User: The target is the head-to-tail adaptor from Dclasvirinae.

Target sequence: MASEADVQLFKTHLSGVDGIWEDSKISDTIDALGSVSKAVRAYWSEVVNTTYLLTDVSESGSSRNATIIYRNAMEQLQRWDGIIKEEDAKQEAETVGTVRFNRISRNFSS

Starting nanobody, numbered sequentially: QVQLQESGGGLVQAGGSLRLSCAASGNTSSIYVMGWYRQAPGKEREFVAAINRSGFTVYADSVKGRFTISRDNAKNTVYLQMNSLKPEDTAVYYCASDTLDYWGQGTQVTVSS

The two are predicted to dock like this:
């Protein structure tokens, strides 16, 4: 369940970006995807998908401003892919460690 | 097979407002994104705003806070509400969609100082 803290963390990651999602969409996306980082990536994916079409309208290259927005959003997607990959690896190690420690840590009793 | 028709341009004093419309017809179910570009004499065509099927919007920095893009799904129409207009907003405004490699016809907006 997305918390108010999760929604604020999302907004912090998008500090300086105007026109981000409303709180309800942020919360619903965090719930659907299971993490704030994945929701931030989904935001940048929506920017990419909303700006892509207007980069190839003519041979003259008349869509340069949309291209800049699109390219910046693609850079953010790649950055957040890396962040998510690292977080997933850390969570997987903690989950595996917890299961192993539950079987073995009864032997270590603190 | 999608056709776009712009309307709503005109002459307005600086500080005034206009609302542009772009009506899409034909095979409109395939349209995911619609948007607006503008071109002033002697300048390159520039992105103004876009809106996708879910209502998500993107704006160029030069217009955010002053322009609002919206859509009416029942009419397959996208609107550009332009407030606090400046002489530098003078341009031909073109509608575009993601399903086609061509522009609408354009509508002239002239903002006098």
């Amino acid at each position: 369940m997305a918390s108010e803290a999760d929604v604020q963390l999302f907004k912090t990651h998008l500090s300086g970006v105007d026109g981000i999602w409303e709180d309800s969409k942020i919360s619903d996306t965090i719930d659907a995807l299971g993490s704030v980082s994945k929701a931030v990536r989904a935001y940048w994916s929506e920017v990419v998908n909303t700006t892509y079409l207007l980069t190839d309208v003519s041979e003259s290259g008349s869509s340069r401003n949309a291209t800049i927005i699109y390219r910046n959003a693609m850079e953010q997607l790649q950055r957040w892919d890396g962040i998510i990959k690292e977080e997933d690896a850390k969570q997987e190690a903690e989950t595996v460690g917890t299961v192993r420690f539950n079987r073995i840590s009864r032997n270590f009793s603190s | 097979q999608v056709q776009l028709q712009e309307s709503g341009g005109g002459l307005v004093q600086a500080g005034g407002s206009l609302r542009l419309s772009c009506a899409a017809s034909g095979n409109t179910s395939s349209i995911y994104v619609m948007g607006w570009y503008r071109q002033a004499p002697g300048k390159e065509r520039e992105f103004v705003a876009a809106i996708n099927r879910s209502g998500f919007t993107v704006y160029a920095d030069s217009v955010k806070g002053r322009f609002t893009i919206s859509r009416d799904n029942a009419k397959n129409t996208v609107y550009l509400q332009m407030n606090s207009l400046k002489p530098e907003d003078t341009a031909v405004y073109y509608c575009a969609s993601d399903t086609l490699d061509y522009w609408g016809q354009g509508t002239q907006v002239t903002v006098s100082s």

All structures and binding effects here are computed, not measured.

What do T57K and Y59F do together in CDR2?

Model: They are predicted to improve binding, though the contacts don't show why. Neither Thr57 nor Lys57 holds a steady contact, and Phe59, like Tyr59, only grazes target Ile69. This mutant becomes the current lead.

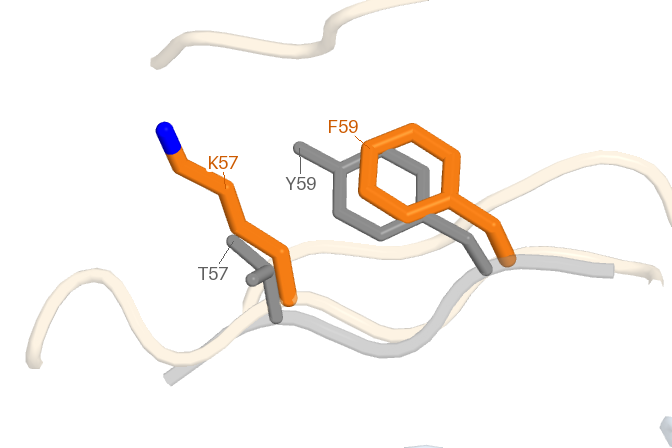
T57K and Y59F, with old side chains gray and new ones orange; target residues, blue elsewhere, are too distant to appear. Each close-up shows one of several predicted models, with close polar atoms joined by dashes; the text follows the consensus of the predictions, so the two can differ.

User: What about A50F, N52F, S54N and F56Y?

Model: This mutant is predicted to impair binding severely and has no reliable pose. In the lead, Ala50 brushes target Thr50, Asn52 hydrogen-bonds to Glu46 and Thr50, Ser54 bonds to Glu46, and Phe56 rests against Trp21, Tyr43, Glu46, Val47 and Thr50. Phenylalanine cannot replace Asn52's bonds, but no substitution can be blamed individually.

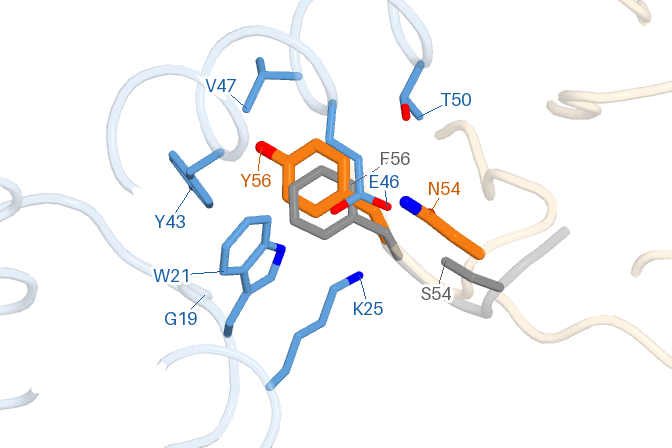
F56Y and S54N overlaid on the earlier pose, near target Trp21, Tyr43 and Glu46.

User: And D98V in CDR3?

Model: It is predicted to impair binding. Asp98 only skims target Leu53, and valine leaves the pose uncertain, although a hydrophobic side chain might seem suited to that neighbor.

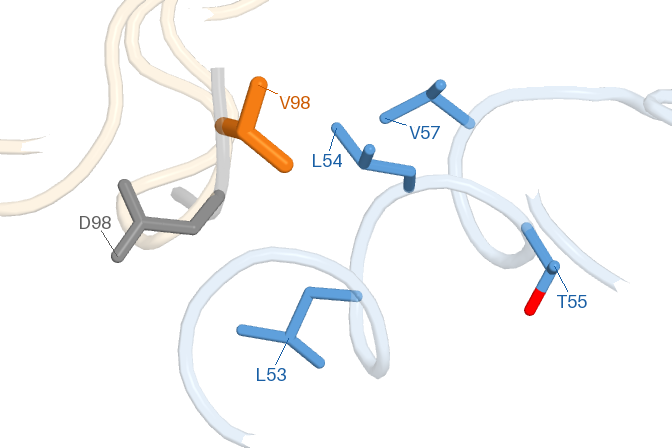
D98V beside target Leu53, Leu54 and Val57.

User: Suppose V58I accompanies D98V.

Model: The pair is also predicted to impair binding. The lead's Val58 lies against target Thr50, Thr51 and Ile69, with Asp98 near Leu53; the mutant cannot be placed dependably.

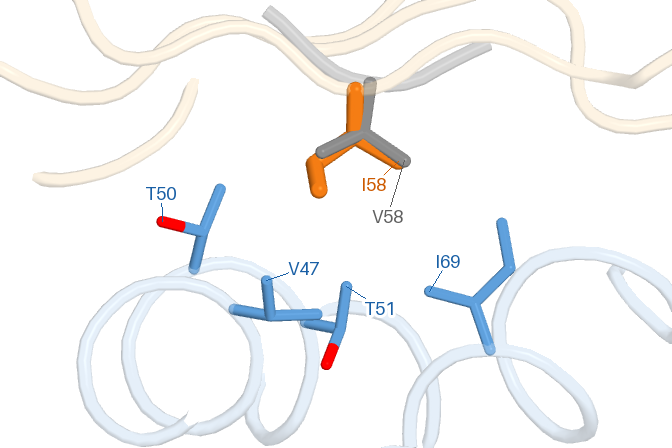
V58I near target Thr50, Thr51 and Ile69.

User: What does A50Q do alone?

Model: It is predicted to impair binding sharply. Ala50 lightly touches target Thr50, whereas glutamine yields no trustworthy pose. A long polar side chain probably doesn't fit there.

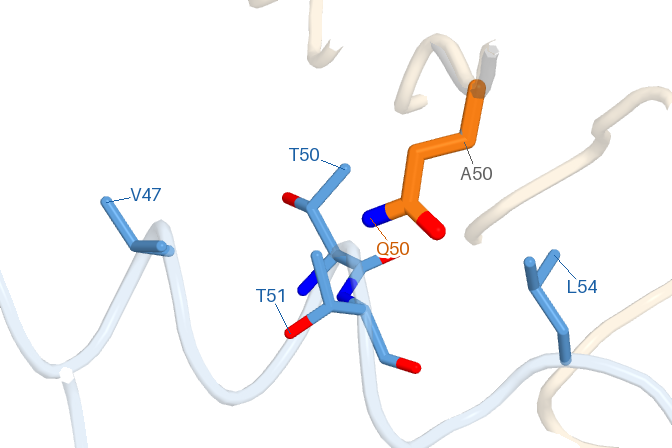
A50Q overlaid on the earlier pose, near target Thr50 and Leu54.

User: How does G55L fare in CDR2?

Model: Binding is predicted to improve, making this the current lead. Neither residue contacts the target steadily, and binder Ser54 loses its hydrogen bond to target Glu46, so the contacts leave the gain unexplained.

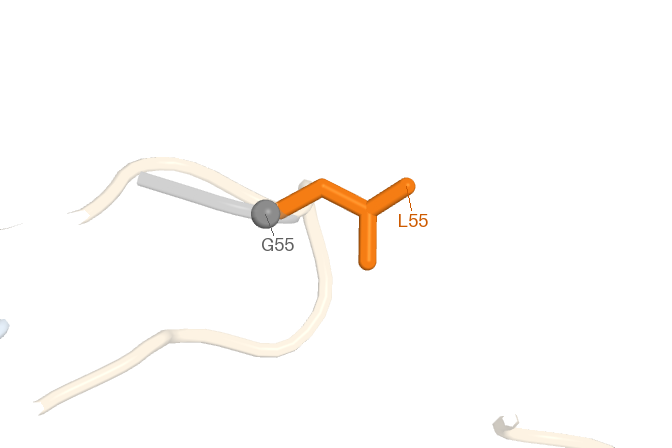
G55L, with no target residue close enough to draw.

User: What does D98V do on this background?

Model: Here it is predicted to impair binding greatly. Asp98 now sits against target Leu53, and with valine no convincing pose emerges.

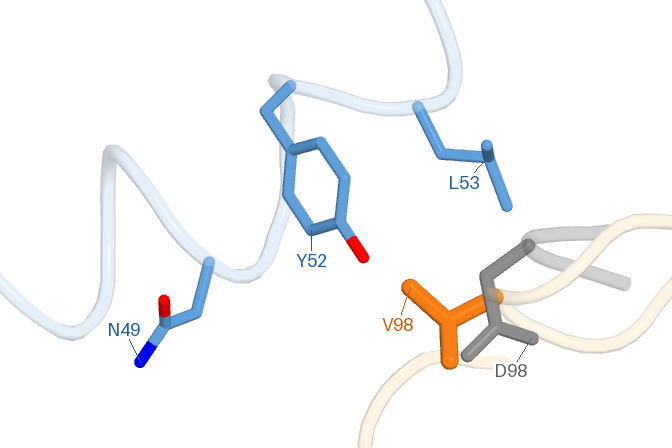
D98V near target Asn49, Tyr52 and Leu53.

User: How about V33T, A50S, F59Y and D101S?

Model: Together they are predicted to impair binding heavily, leaving the pose unresolved. In the lead, CDR1's Val33 meets target Thr50, while Ala50 brushes Thr50 and Leu54, Phe59 brushes Ile69, and Asp101 brushes Val57. Added hydroxyls may suit these largely nonpolar contacts poorly, but their effects can't be separated.

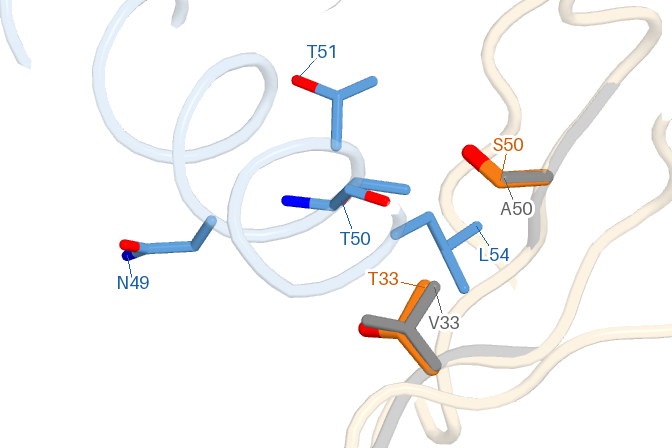
V33T and A50S overlaid on the earlier pose, near target Thr50 and Leu54.

User: And V58I by itself?

Model: It is predicted to impair binding. Isoleucine keeps valine's contacts with target Thr50, Thr51 and Ile69 and adds Val47. Its extra bulk may fit awkwardly in this particular pose.

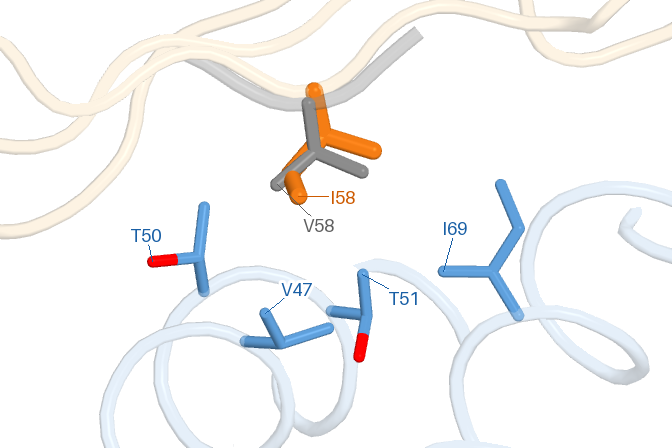
V58I among target Val47, Thr50, Thr51 and Ile69.

User: What happens with T99Q in CDR3?

Model: This substitution is predicted to impair binding. Neither side chain has a lasting target contact, so the cause is unclear.

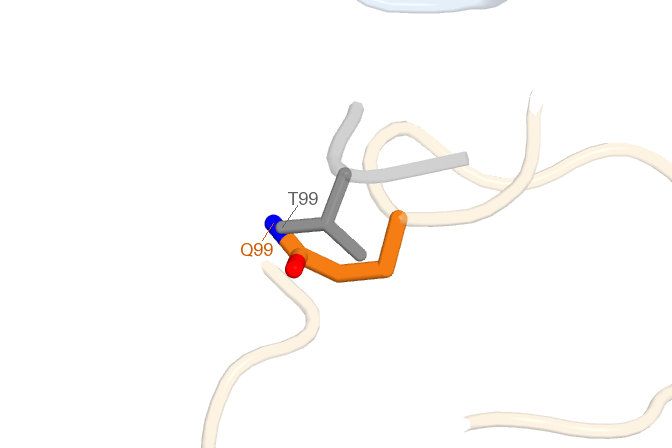
T99Q, with no target residue within drawing range.

User: What if Y32D, F56V, V58I and D98V are combined?

Model: The combination is predicted to improve binding and becomes the current lead. The pose shifts. Asp32 gives up Tyr32's contact with target Asn49, and the smaller Val56 releases Thr50 but keeps Trp21, Tyr43, Glu46 and Val47. Ile58 adds target Leu54 to its partners, Val98 meets Leu54 where Asp98 met Leu53, and Ala50 settles against Leu54 too. Binder Ser54 gains contact with Glu46 and a backbone hydrogen bond to Trp21, while binder Phe47 leaves Ile69.

V58I and D98V each fare badly alone, so the shift may be what lets them gather around Leu54. No single substitution earns the credit.

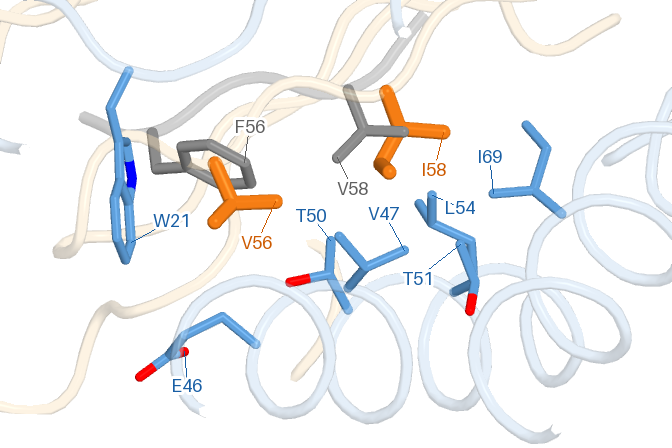
F56V and V58I near target Trp21, Val47, Leu54 and Ile69.

User: What about V56F, K57T, V98N and T99R?

Model: They are predicted to impair binding markedly, and the pose moves again. Phe56 keeps Val56's partners, but Thr57 only grazes target Gly19, which Lys57 lay against. Asn98 trades Val98's Leu54 contact for a faint one with Leu53. Arg99 keeps Thr99's Leu53 contact and adds hydrogen bonds to Tyr52 and Leu53's backbone, while binder Asp32 and Val33 also gain contacts. These apparently cannot offset the losses, which include Ser54's contacts with target Trp21 and Glu46, and Ile58's with Leu54.

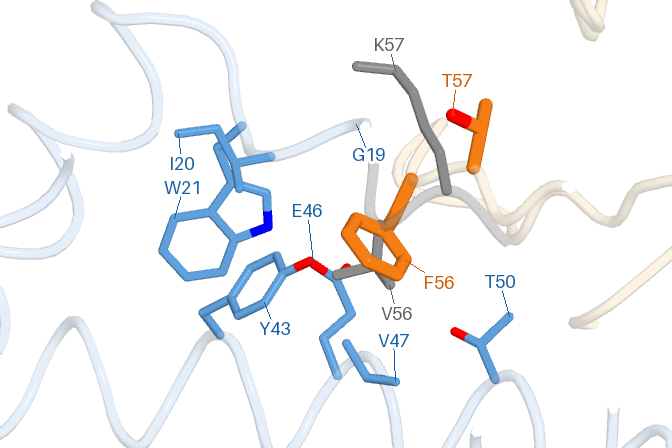
V56F and K57T near target Gly19, Trp21 and Tyr43.

User: Does L55T matter?

Model: Predicted binding is essentially unchanged, so Leu55 stays. Both side chains skim target Trp21, threonine also brushes Lys25, and framework Glu44 gains a hydrogen bond to target Ser60. This peripheral position seems to accept either residue.

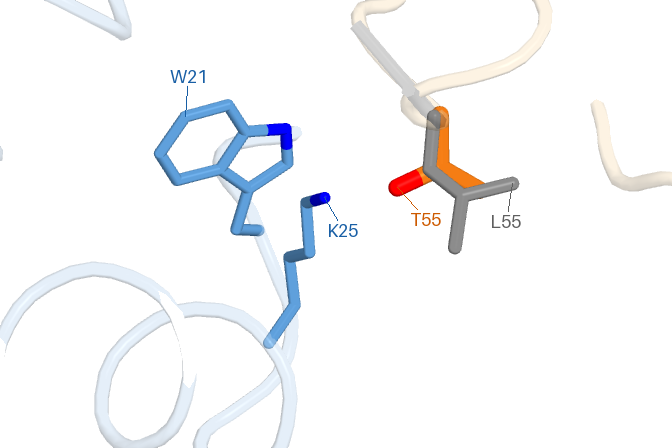
L55T beside target Trp21 and Lys25.

User: And L100H in CDR3?

Model: It is predicted to improve binding and is carried into the current lead. Neither residue touches the target consistently, so any benefit is presumably indirect.

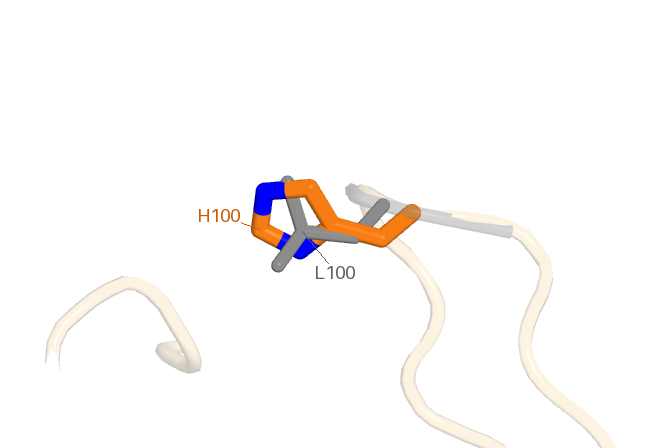
L100H, with no target residue near enough to show.

User: What does V98M do?

Model: Methionine is predicted to impair binding. Val98 contacts target Leu53 and Leu54; Met98 keeps Leu54 but swaps Leu53 for Val57, and framework Tyr37 gains a hydrogen bond to target Ser58. In this pose, compact valine may fit the leucine pair better.

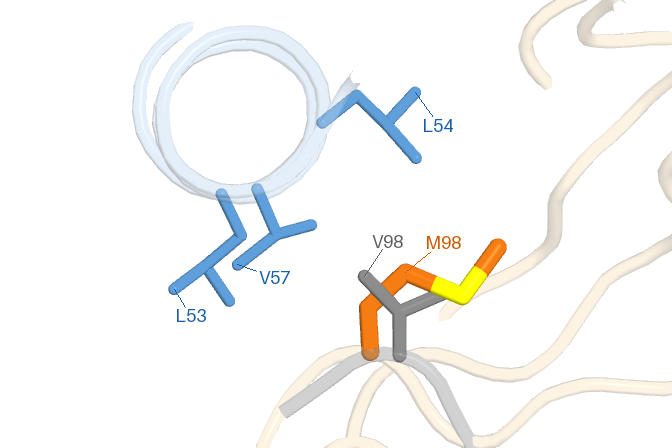
V98M near target Leu53, Leu54 and Val57.

User: How do V56F and K57T behave as a pair?

Model: They are predicted to impair binding substantially. Phe56 adds target Thr50 to Val56's contacts, and framework Trp103 reaches target Val57, but Thr57 loses Lys57's packing and hydrogen bond with the Gly19 backbone. Ser54 again loses its Trp21 bond and Glu46 packing, and Ile58 loses Leu54. The ring may displace CDR2, the lysine may anchor it, or both.

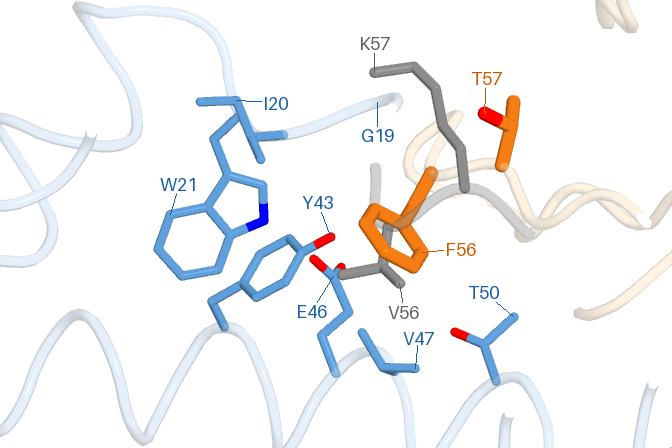
V56F and K57T near target Gly19, Trp21 and Val47.

User: Which design is best overall, and what does this target want?

Model: The best carries Y32D, G55L, F56V, T57K, V58I, Y59F, D98V and L100H. It is predicted to bind far better than the starting nanobody, with moderate confidence in the interface.

Final sequence: QVQLQESGGGLVQAGGSLRLSCAASGNTSSIDVMGWYRQAPGKEREFVAAINRSLVKIFADSVKGRFTISRDNAKNTVYLQMNSLKPEDTAVYYCASVTHDYWGQGTQVTVSS

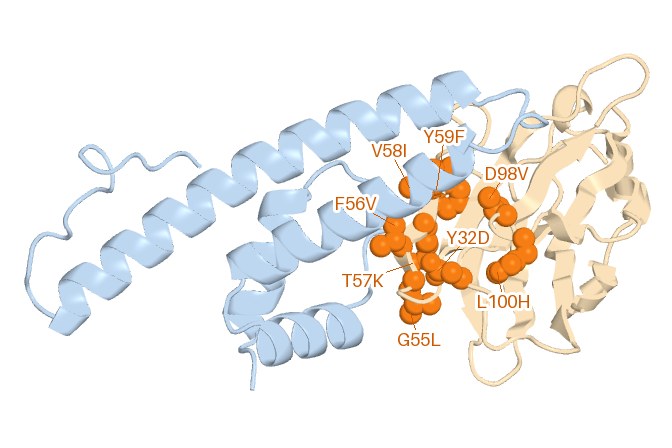
The final complex, with the target pale blue, the binder pale orange, and side chains changed from the start as orange spheres.

The predictions favor an interface carried mainly by CDR2. Small polar Asn52 and Ser54 hydrogen-bond to target Glu46, with Asn52 also bonding to Thr50 and Ser54's backbone to Trp21. Compact Val56 fits against Trp21, Tyr43, Glu46 and Val47, while long Lys57 reaches the Gly19 backbone. Hydrophobic Phe47, Ala50, Ile58 and Val98 surround target Leu54, and Val33 covers Thr50.

They disfavor replacing Ala50, especially with glutamine, putting methionine at 98 or glutamine at 99, and restoring Phe56 and Thr57 together. Ile58 and Val98 are favored only alongside Asp32 and Val56, so these four are best kept as a set.